Substitutions in a minibinder against a TPD1-like protein

A tryptophan on a loop is the most distinctive residue of this site on TPD1 protein homolog 1-like, from flowering plants (Mesangiospermae). The sequence used may be only one domain of the protein.

Target: MAATLYVLGLLLLIAFSQDVARAEGRALLQNGACTYEDITISNGVTGKHPSGIPIYSVVILNECDFPCNISNIRLRCGWFTSATLINPNGFRRLQYDDCLVNNGRPLLPGIAVSFHYTAQFLNPLSVSSADISC

Starting binder, 90 residues: NKKEMLKMMIMGMGYQEALDIAARNDGDLDEEEFIKRMKKMYPLDEINKDEDVDIDEEEFEKLLKEIVEILKESPDYEAQLELYKEMMKQ

Here is the predicted structure of the unmutated complex.
């Protein structure tokens, strides 16, 4: 009597655990869409200008695992500065702490935009907003 | 000092902004557009939150006009403008 109830209780707990795991798996499949957090930014020293000022390489990549285009990408860029020119089609400032990537054009899945800047110190960059189109 | 460092940062970024305006306007640098852009990038209320920096609007506009004069007097201005235009073709 007591052992039978105990075994039935354990079986019910196991079945419940499997239902929860299955529901979580289905939720992940249903939430295949991306967010702007799937944009990665690499920003680091890659060389030195002849003047002795560091050169930084920036790579902004759409790492979404789902076929979503990410457009109108804005970065928090603070008081971004560069002693050398940057192609405005890849990266430019709009206002204080607001920089535009790729002129707002979409980054397709697995596609990146890159540029170099020259500054005494690294200029921190982070995504502030973007539009997701799946 | 912090104020002089900020002025150098403004000059560096102002240089590219001025080239961009001129490149999009047949080599003609529209000073009113330049001042308007620079005021968005360097809003005085954000700058003056740092107690070690105090720049009023007249001082800021004087700095922006100095950038325009330095650029126009630069002997390599036209060469730099052409390089920027080539870059924009990417």
């Amino acid at each position: 009597m007591a052992a039978t109830l105990y075994v039935l209780g354990l079986l019910l707990l196991i079945a419940f655990s499997q239902d929860v795991a299955r529901a979580e798996g289905r939720a992940l499949l249903q939430n295949g869409a991306c967010t702007y957090e799937d944009i990665t930014i690499s920003n680091g020293v890659t060389g030195k200008h002849p003047s002795g000022i560091p050169i930084y390489s920036v790579v902004i990549l759409n790492e979404c695992d789902f076929p979503c285009n990410i457009s109108n990408i804005r970065l928090r860029c603070g008081w971004f500065t560069s002693a050398t020119l940057i192609n405005p089609n890849g990266f430019r400032r709009l206002q204080y702490d607001d920089c535009l990537v790729n002129n707002g054009r979409p980054l397709l899945p697995g596609i990146a935009v890159s540029f170099h800047y020259t500054a005494q110190f690294l200029n921190p960059l982070s995504v502030s907003s973007a539009d997701i189109s799946c | 000092n912090k104020k002089e460092m900020l002025k150098m940062m403004i000059m560096g970024m102002g240089y590219q902004e001025a080239l961009d305006i001129a490149a999009r306007n047949d080599g003609d640098l529209d000073e009113e557009e330049f001042i308007k852009r620079m005021k968005k990038m360097y809003p005085l209320d954000e700058i003056n939150k740092d107690e070690d920096v105090d720049i009023d609007e007249e001082e800021f506009e004087k700095l922006l006009k100095e950038i325009v004069e330095i650029l126009k007097e630069s002997p390599d201005y036209e060469a730099q403008l052409e390089l920027y235009k080539e870059m924009m073709k990417q």

All structures and binding outcomes here came from a structure prediction model, not from experiment.

The site comprised the target's loop from W79 to N89, a strand carrying R93, L94 and Q95, and the adjoining Y96. The binder met it with helices 1, 2, 3 and 5 and a loop. Substitutions always refer to the binder, and each mutant was made from and compared with the reference, the leading design at that point.

1. Q16Y + Q80M was strongly disfavored by the calculation. Q16, in helix 1, had rested against target L85 and hydrogen-bonded to the backbone of I86, while binder Q80, in helix 5, only grazed L85. The mutant could not be placed reliably. Losing the glutamine's hydrogen bond is a plausible cause, but the two substitutions were not separated.

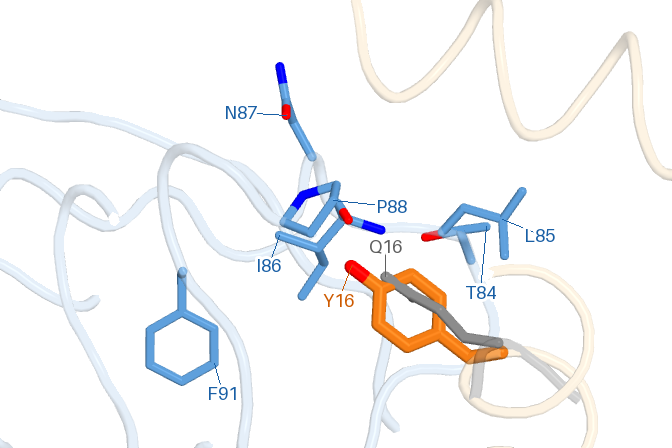
Q16Y laid onto the reference pose near target L85 and I86, with the old side chain gray, the new one orange and target residues blue. Here and below, any dashes link polar atoms that lie close in one sampled model; some don't hold up in repeat predictions, and the text doesn't count them.

2. The calculation also came down heavily against R24Y + K40Y. In helix 2, K40 had lain against target Q95 and made a backbone-to-backbone hydrogen bond with Y96. Y40 hydrogen-bonded to Q95 but lacked that backbone link, which may have mattered more. In helix 1, Y24 lost the arginine's faint contact with target P88, and M13 left target R93.

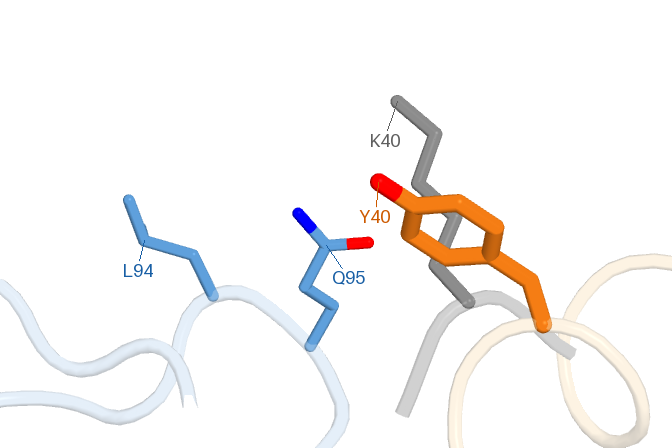
K40Y beside target L94 and Q95.

3. M88Y alone was sharply disfavored. The helix 5 methionine had sat against target P88, with a backbone hydrogen bond to N89. With tyrosine there was no dependable pose, suggesting that a bulky, rigid ring fitted this spot poorly.

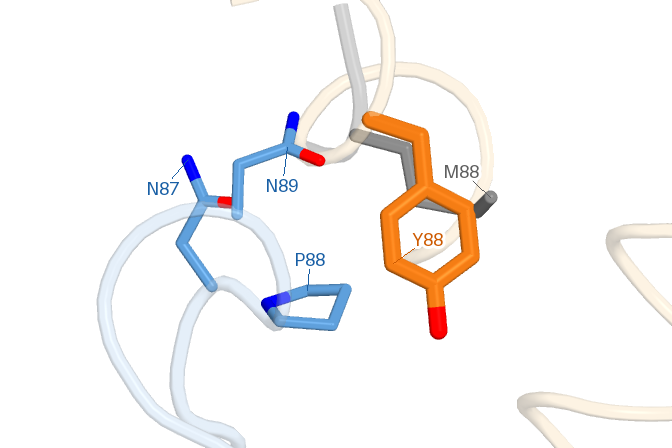
M88Y laid onto the reference pose near target N87, P88 and N89.

4. M13I + M41F was favored and became the reference. In helix 2, F41 kept the methionine's contacts with target R93 and Q95 and added L94, as might be expected of a flat ring lying along a strand. In helix 1, I13 held target T81 and R93 but lost F80. Binder E17 formed a salt bridge with R93, although Y42 lost its hydrogen bond to that arginine and M9 left target W79 and T81. Neither substitution could be credited separately.

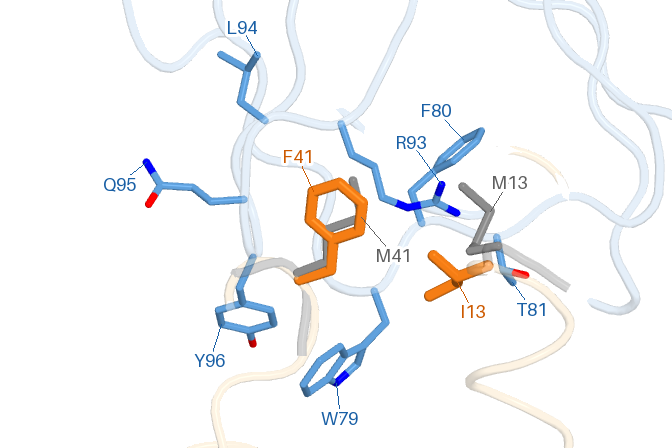
M13I and M41F with target F80, T81, R93, L94 and Q95.

5. The calculation favored G12I, which was carried forward. This helix 1 position touched the target only lightly, at T81 and S82 before and at S82 and A83 afterward. Around it, binder M9 regained target T81, I47 met W79, and Q16 moved its hydrogen bond from the backbone of I86 to that of S82, while binder L19 eased off target L85. Replacing glycine may have steadied the helix or adjusted its seating, since the isoleucine's own contacts explained little.

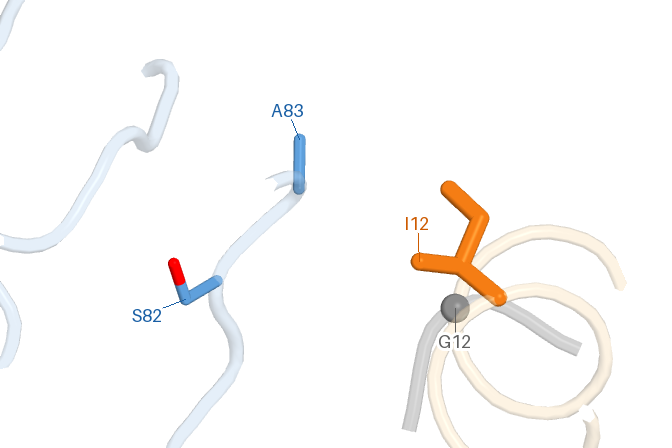
G12I near target S82 and A83.

6. I13M + M88L was favored too, giving the next reference. The restored M13 reached target S82 as well as T81 and R93. Binder Y42 recovered its contact and hydrogen bond with R93, and M9 returned to target W79. L88 preserved the contact with target P88 and the backbone bond to N89, so a leucine could evidently fill the methionine's role. The visible gains were nearer position 13, but either substitution could have contributed.

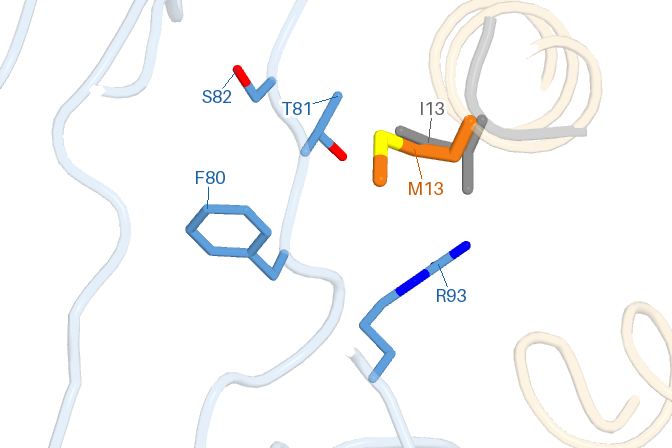
I13M with target T81, S82 and R93.

7. I12Y + M13H was disfavored by a wide margin. Y12 made fuller contact with target T81 and A83, and H13 hydrogen-bonded to R93. However, the histidine did not reach T81 or S82, the E17 salt bridge broke, Y42 lost its packing against R93, and Q16 switched back to target I86. The new contacts apparently did not compensate for the disruption around the arginine.

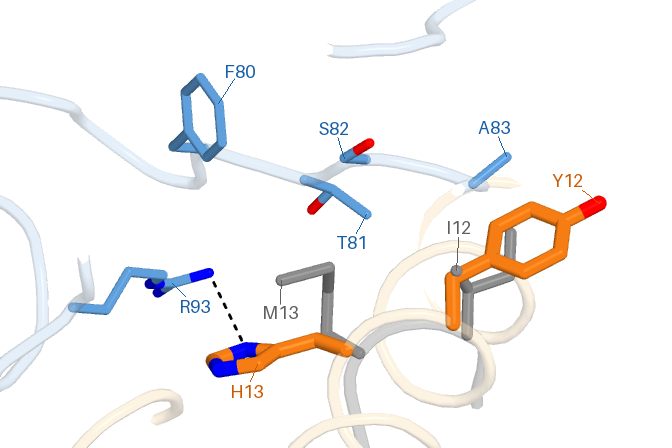
I12Y and M13H with target T81, S82, A83 and R93.

8. The calculation was essentially indifferent to E46D + I47L, so the reference stayed. In helix 3, D46 lay against target W79 and Y96 as the glutamate had, and L47 took over the isoleucine's contact with W79. Binder M9 slipped off the tryptophan at no evident cost. Both substitutions preserved side-chain character, which probably explains the tolerance.

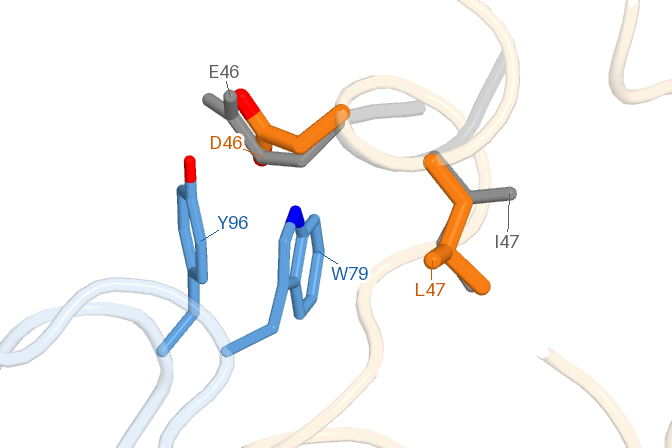
E46D and I47L beside target W79 and Y96.

9. Y84K was strongly disfavored. The helix 5 tyrosine had covered target L85 and P88, and the mutant yielded no trustworthy placement. A flexible, charged lysine was presumably a poor replacement for an aromatic face on this nonpolar patch.

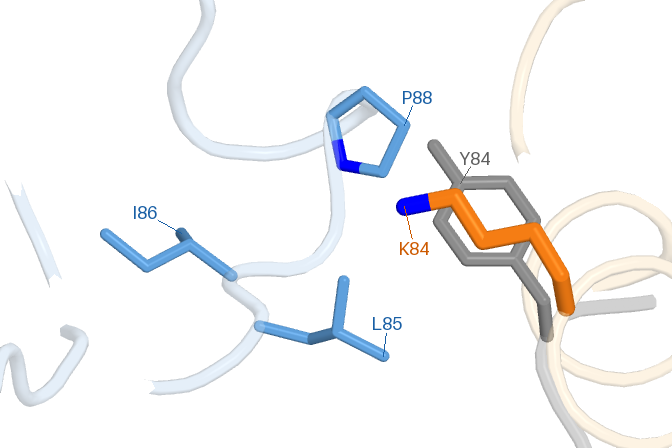
Y84K laid onto the reference pose near target L85, I86 and P88.

10. M9R + F41Y was heavily disfavored as well. In helix 1, R9 kept target W79 and T81 and added a hydrogen bond to T81. Y41 kept the phenylalanine's strand contacts and bonded to the backbone of R93. Binder D50 and E51 also gained hydrogen bonds, to target Y96 and W79 respectively. These contacts did not explain the result, though burying polar groups can cost more than their hydrogen bonds return.

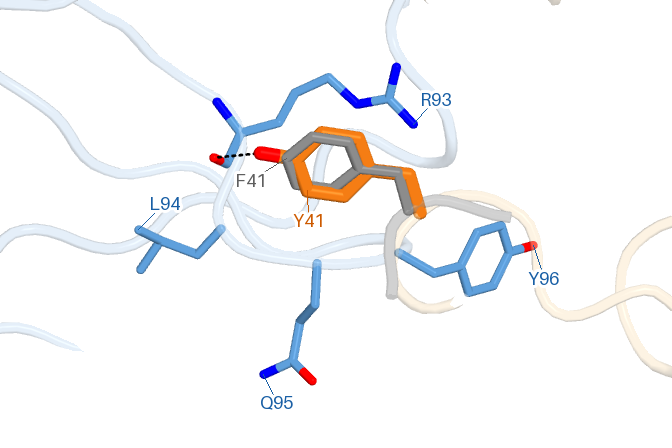
F41Y against target R93, L94, Q95 and Y96.

11. The calculation strongly disfavored L19S + Y84K. The binder shifted its pose, with K84 touching target L85 but no longer P88, and S19 in helix 1 losing the leucine's marginal contact with L85. Because Y84K had been so costly alone, it was probably enough to account for this outcome.

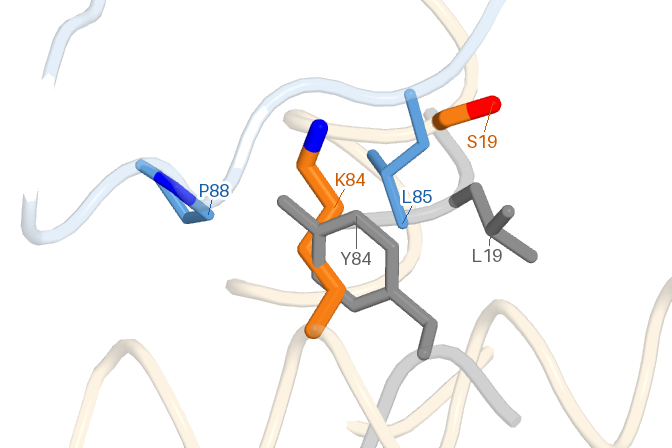
L19S and Y84K near target L85 and P88.

12. P43A was plainly disfavored. In the loop between helices 2 and 3, the proline had nestled against target W79 and Y96. Alanine only brushed W79, and farther away binder M87 lost target L85. Proline rings stack well on aromatic side chains and also restrain a loop, so either role may have been missed.

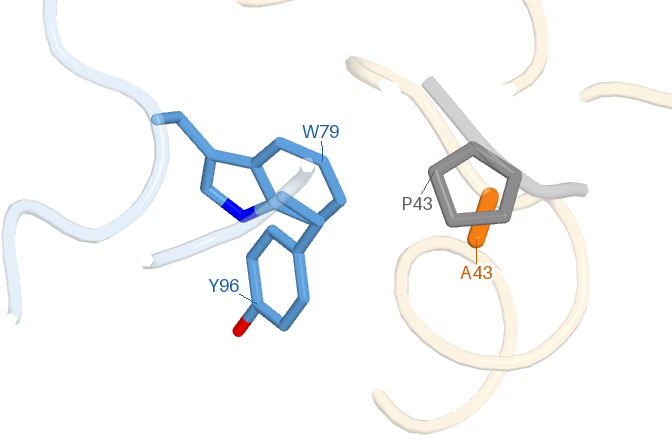
P43A beside target W79 and Y96.

13. F41Q + L88E was disfavored by a large margin. Q41 kept target R93 and Q95 and made a backbone hydrogen bond to R93, but lost L94. E88 retained the backbone bond to target N89 but gave up P88. The E17 salt bridge also disappeared, as did the contacts of binder Q16 with L85 and Y84 with P88. Polar side chains seemed to suit these spots poorly, though their shares of the loss were unknown.

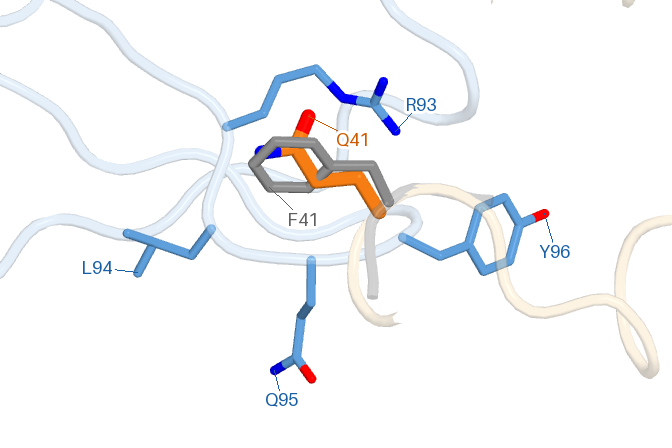
F41Q against target R93, L94, Q95 and Y96.

14. For F41R + E46A, the calculation was again strongly unfavorable. No reliable pose emerged to compare with the old contacts, F41 on the target strand and E46 on W79 and Y96. An arginine beside target R93 could have been repelled, and alanine offered less surface to the aromatic pair, but both explanations remained conjecture.

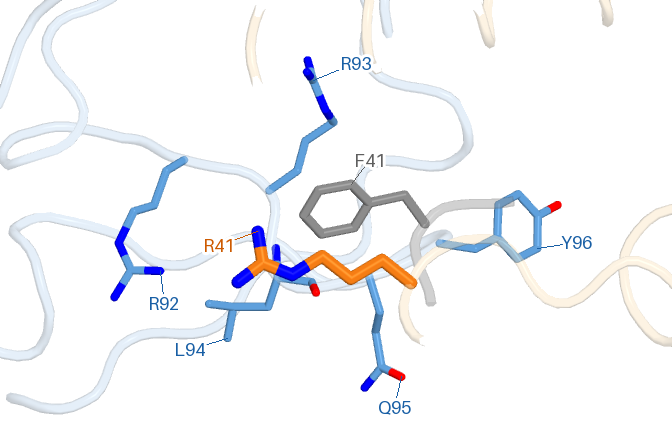
F41R near target R92, R93, L94 and Q95.

15. D20K + L88E was sharply disfavored. D20, in helix 1, had only skimmed target P88, whereas L88 had sat firmly against it. The model could not settle on a placement. Since L88E also appeared in mutant 13, a charge against the proline was the likelier culprit, although it was never tested alone.

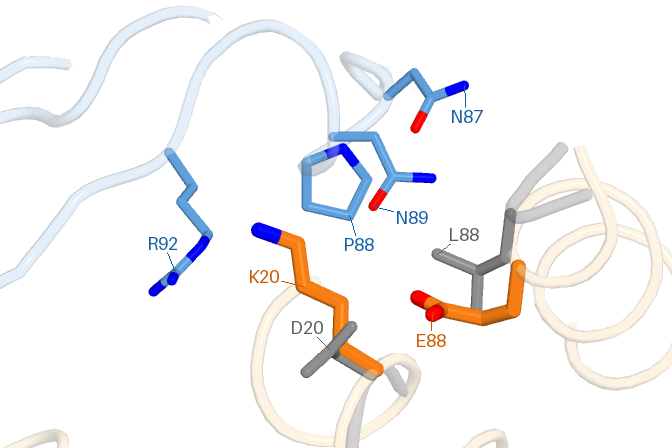
D20K and L88E laid onto the reference pose near target N87, P88, N89 and R92.

16. The calculation plainly disfavored I12R + L19M. Both helix 1 positions went from glancing to fuller contact, R12 with target A83 and M19 with L85. The contacts gave no clear reason for the decline, although a charged side chain may have been a poor partner for the small, nonpolar alanine.

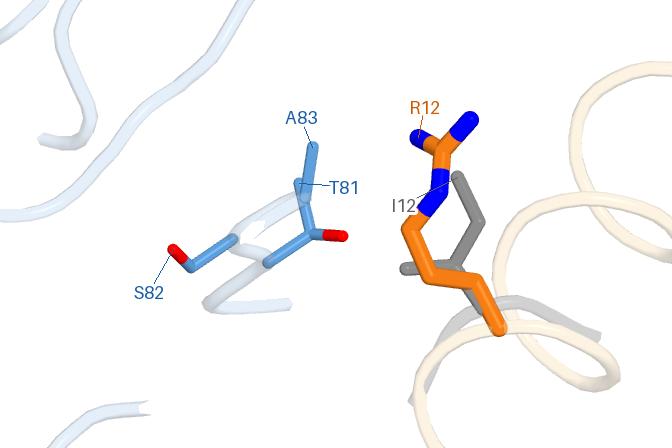
I12R near target T81, S82 and A83.

Mutant 6 was the best design overall. It differed from the start by G12I + M41F + M88L, had a confidently predicted interface, and was greatly favored over the starting binder.

Final binder: NKKEMLKMMIMIMGYQEALDIAARNDGDLDEEEFIKRMKKFYPLDEINKDEDVDIDEEEFEKLLKEIVEILKESPDYEAQLELYKEMLKQ

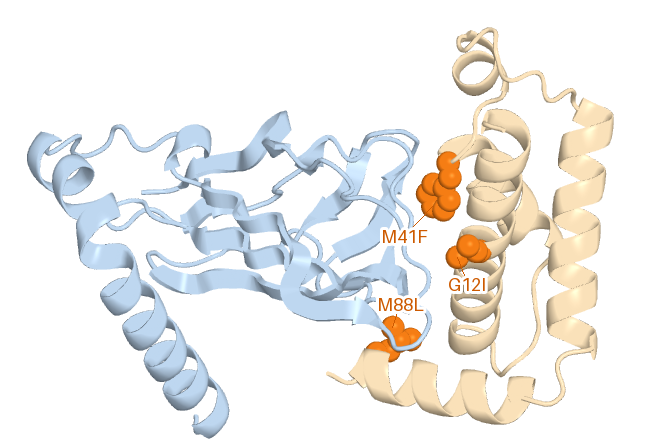
The final complex, with the target pale blue, the binder pale orange and side chains that differ from the start as orange spheres.

For this target, the predictions favored nonpolar cover with a few well-placed polar links. At target W79 and Y96, they preferred proline at binder position 43, supported by M9 and Y42, and accepted either acid at 46 and isoleucine or leucine at 47. Along the R93 to Q95 strand, the favored arrangement had F41 and M13, a salt bridge from E17 and a hydrogen bond from Y42 to R93, and the K40 backbone bond to Y96. Near target S82 and A83, isoleucine at 12 was preferred to glycine, with Q16 bonding to the S82 backbone. From target L85 to N89, the predictions favored aromatic Y84, M87 and an aliphatic side chain at 88, with the latter two also making backbone hydrogen bonds.

They argued against lysine at 84, alanine at 43 and tyrosine at 88, each tested alone. Less certainly, because the evidence came from paired substitutions, they also disfavored polar or charged side chains at 9, 12, 13, 41 and 88, and tyrosine at 16 or 40. Extra hydrogen bonds or fuller contacts were not enough on their own to improve predicted binding.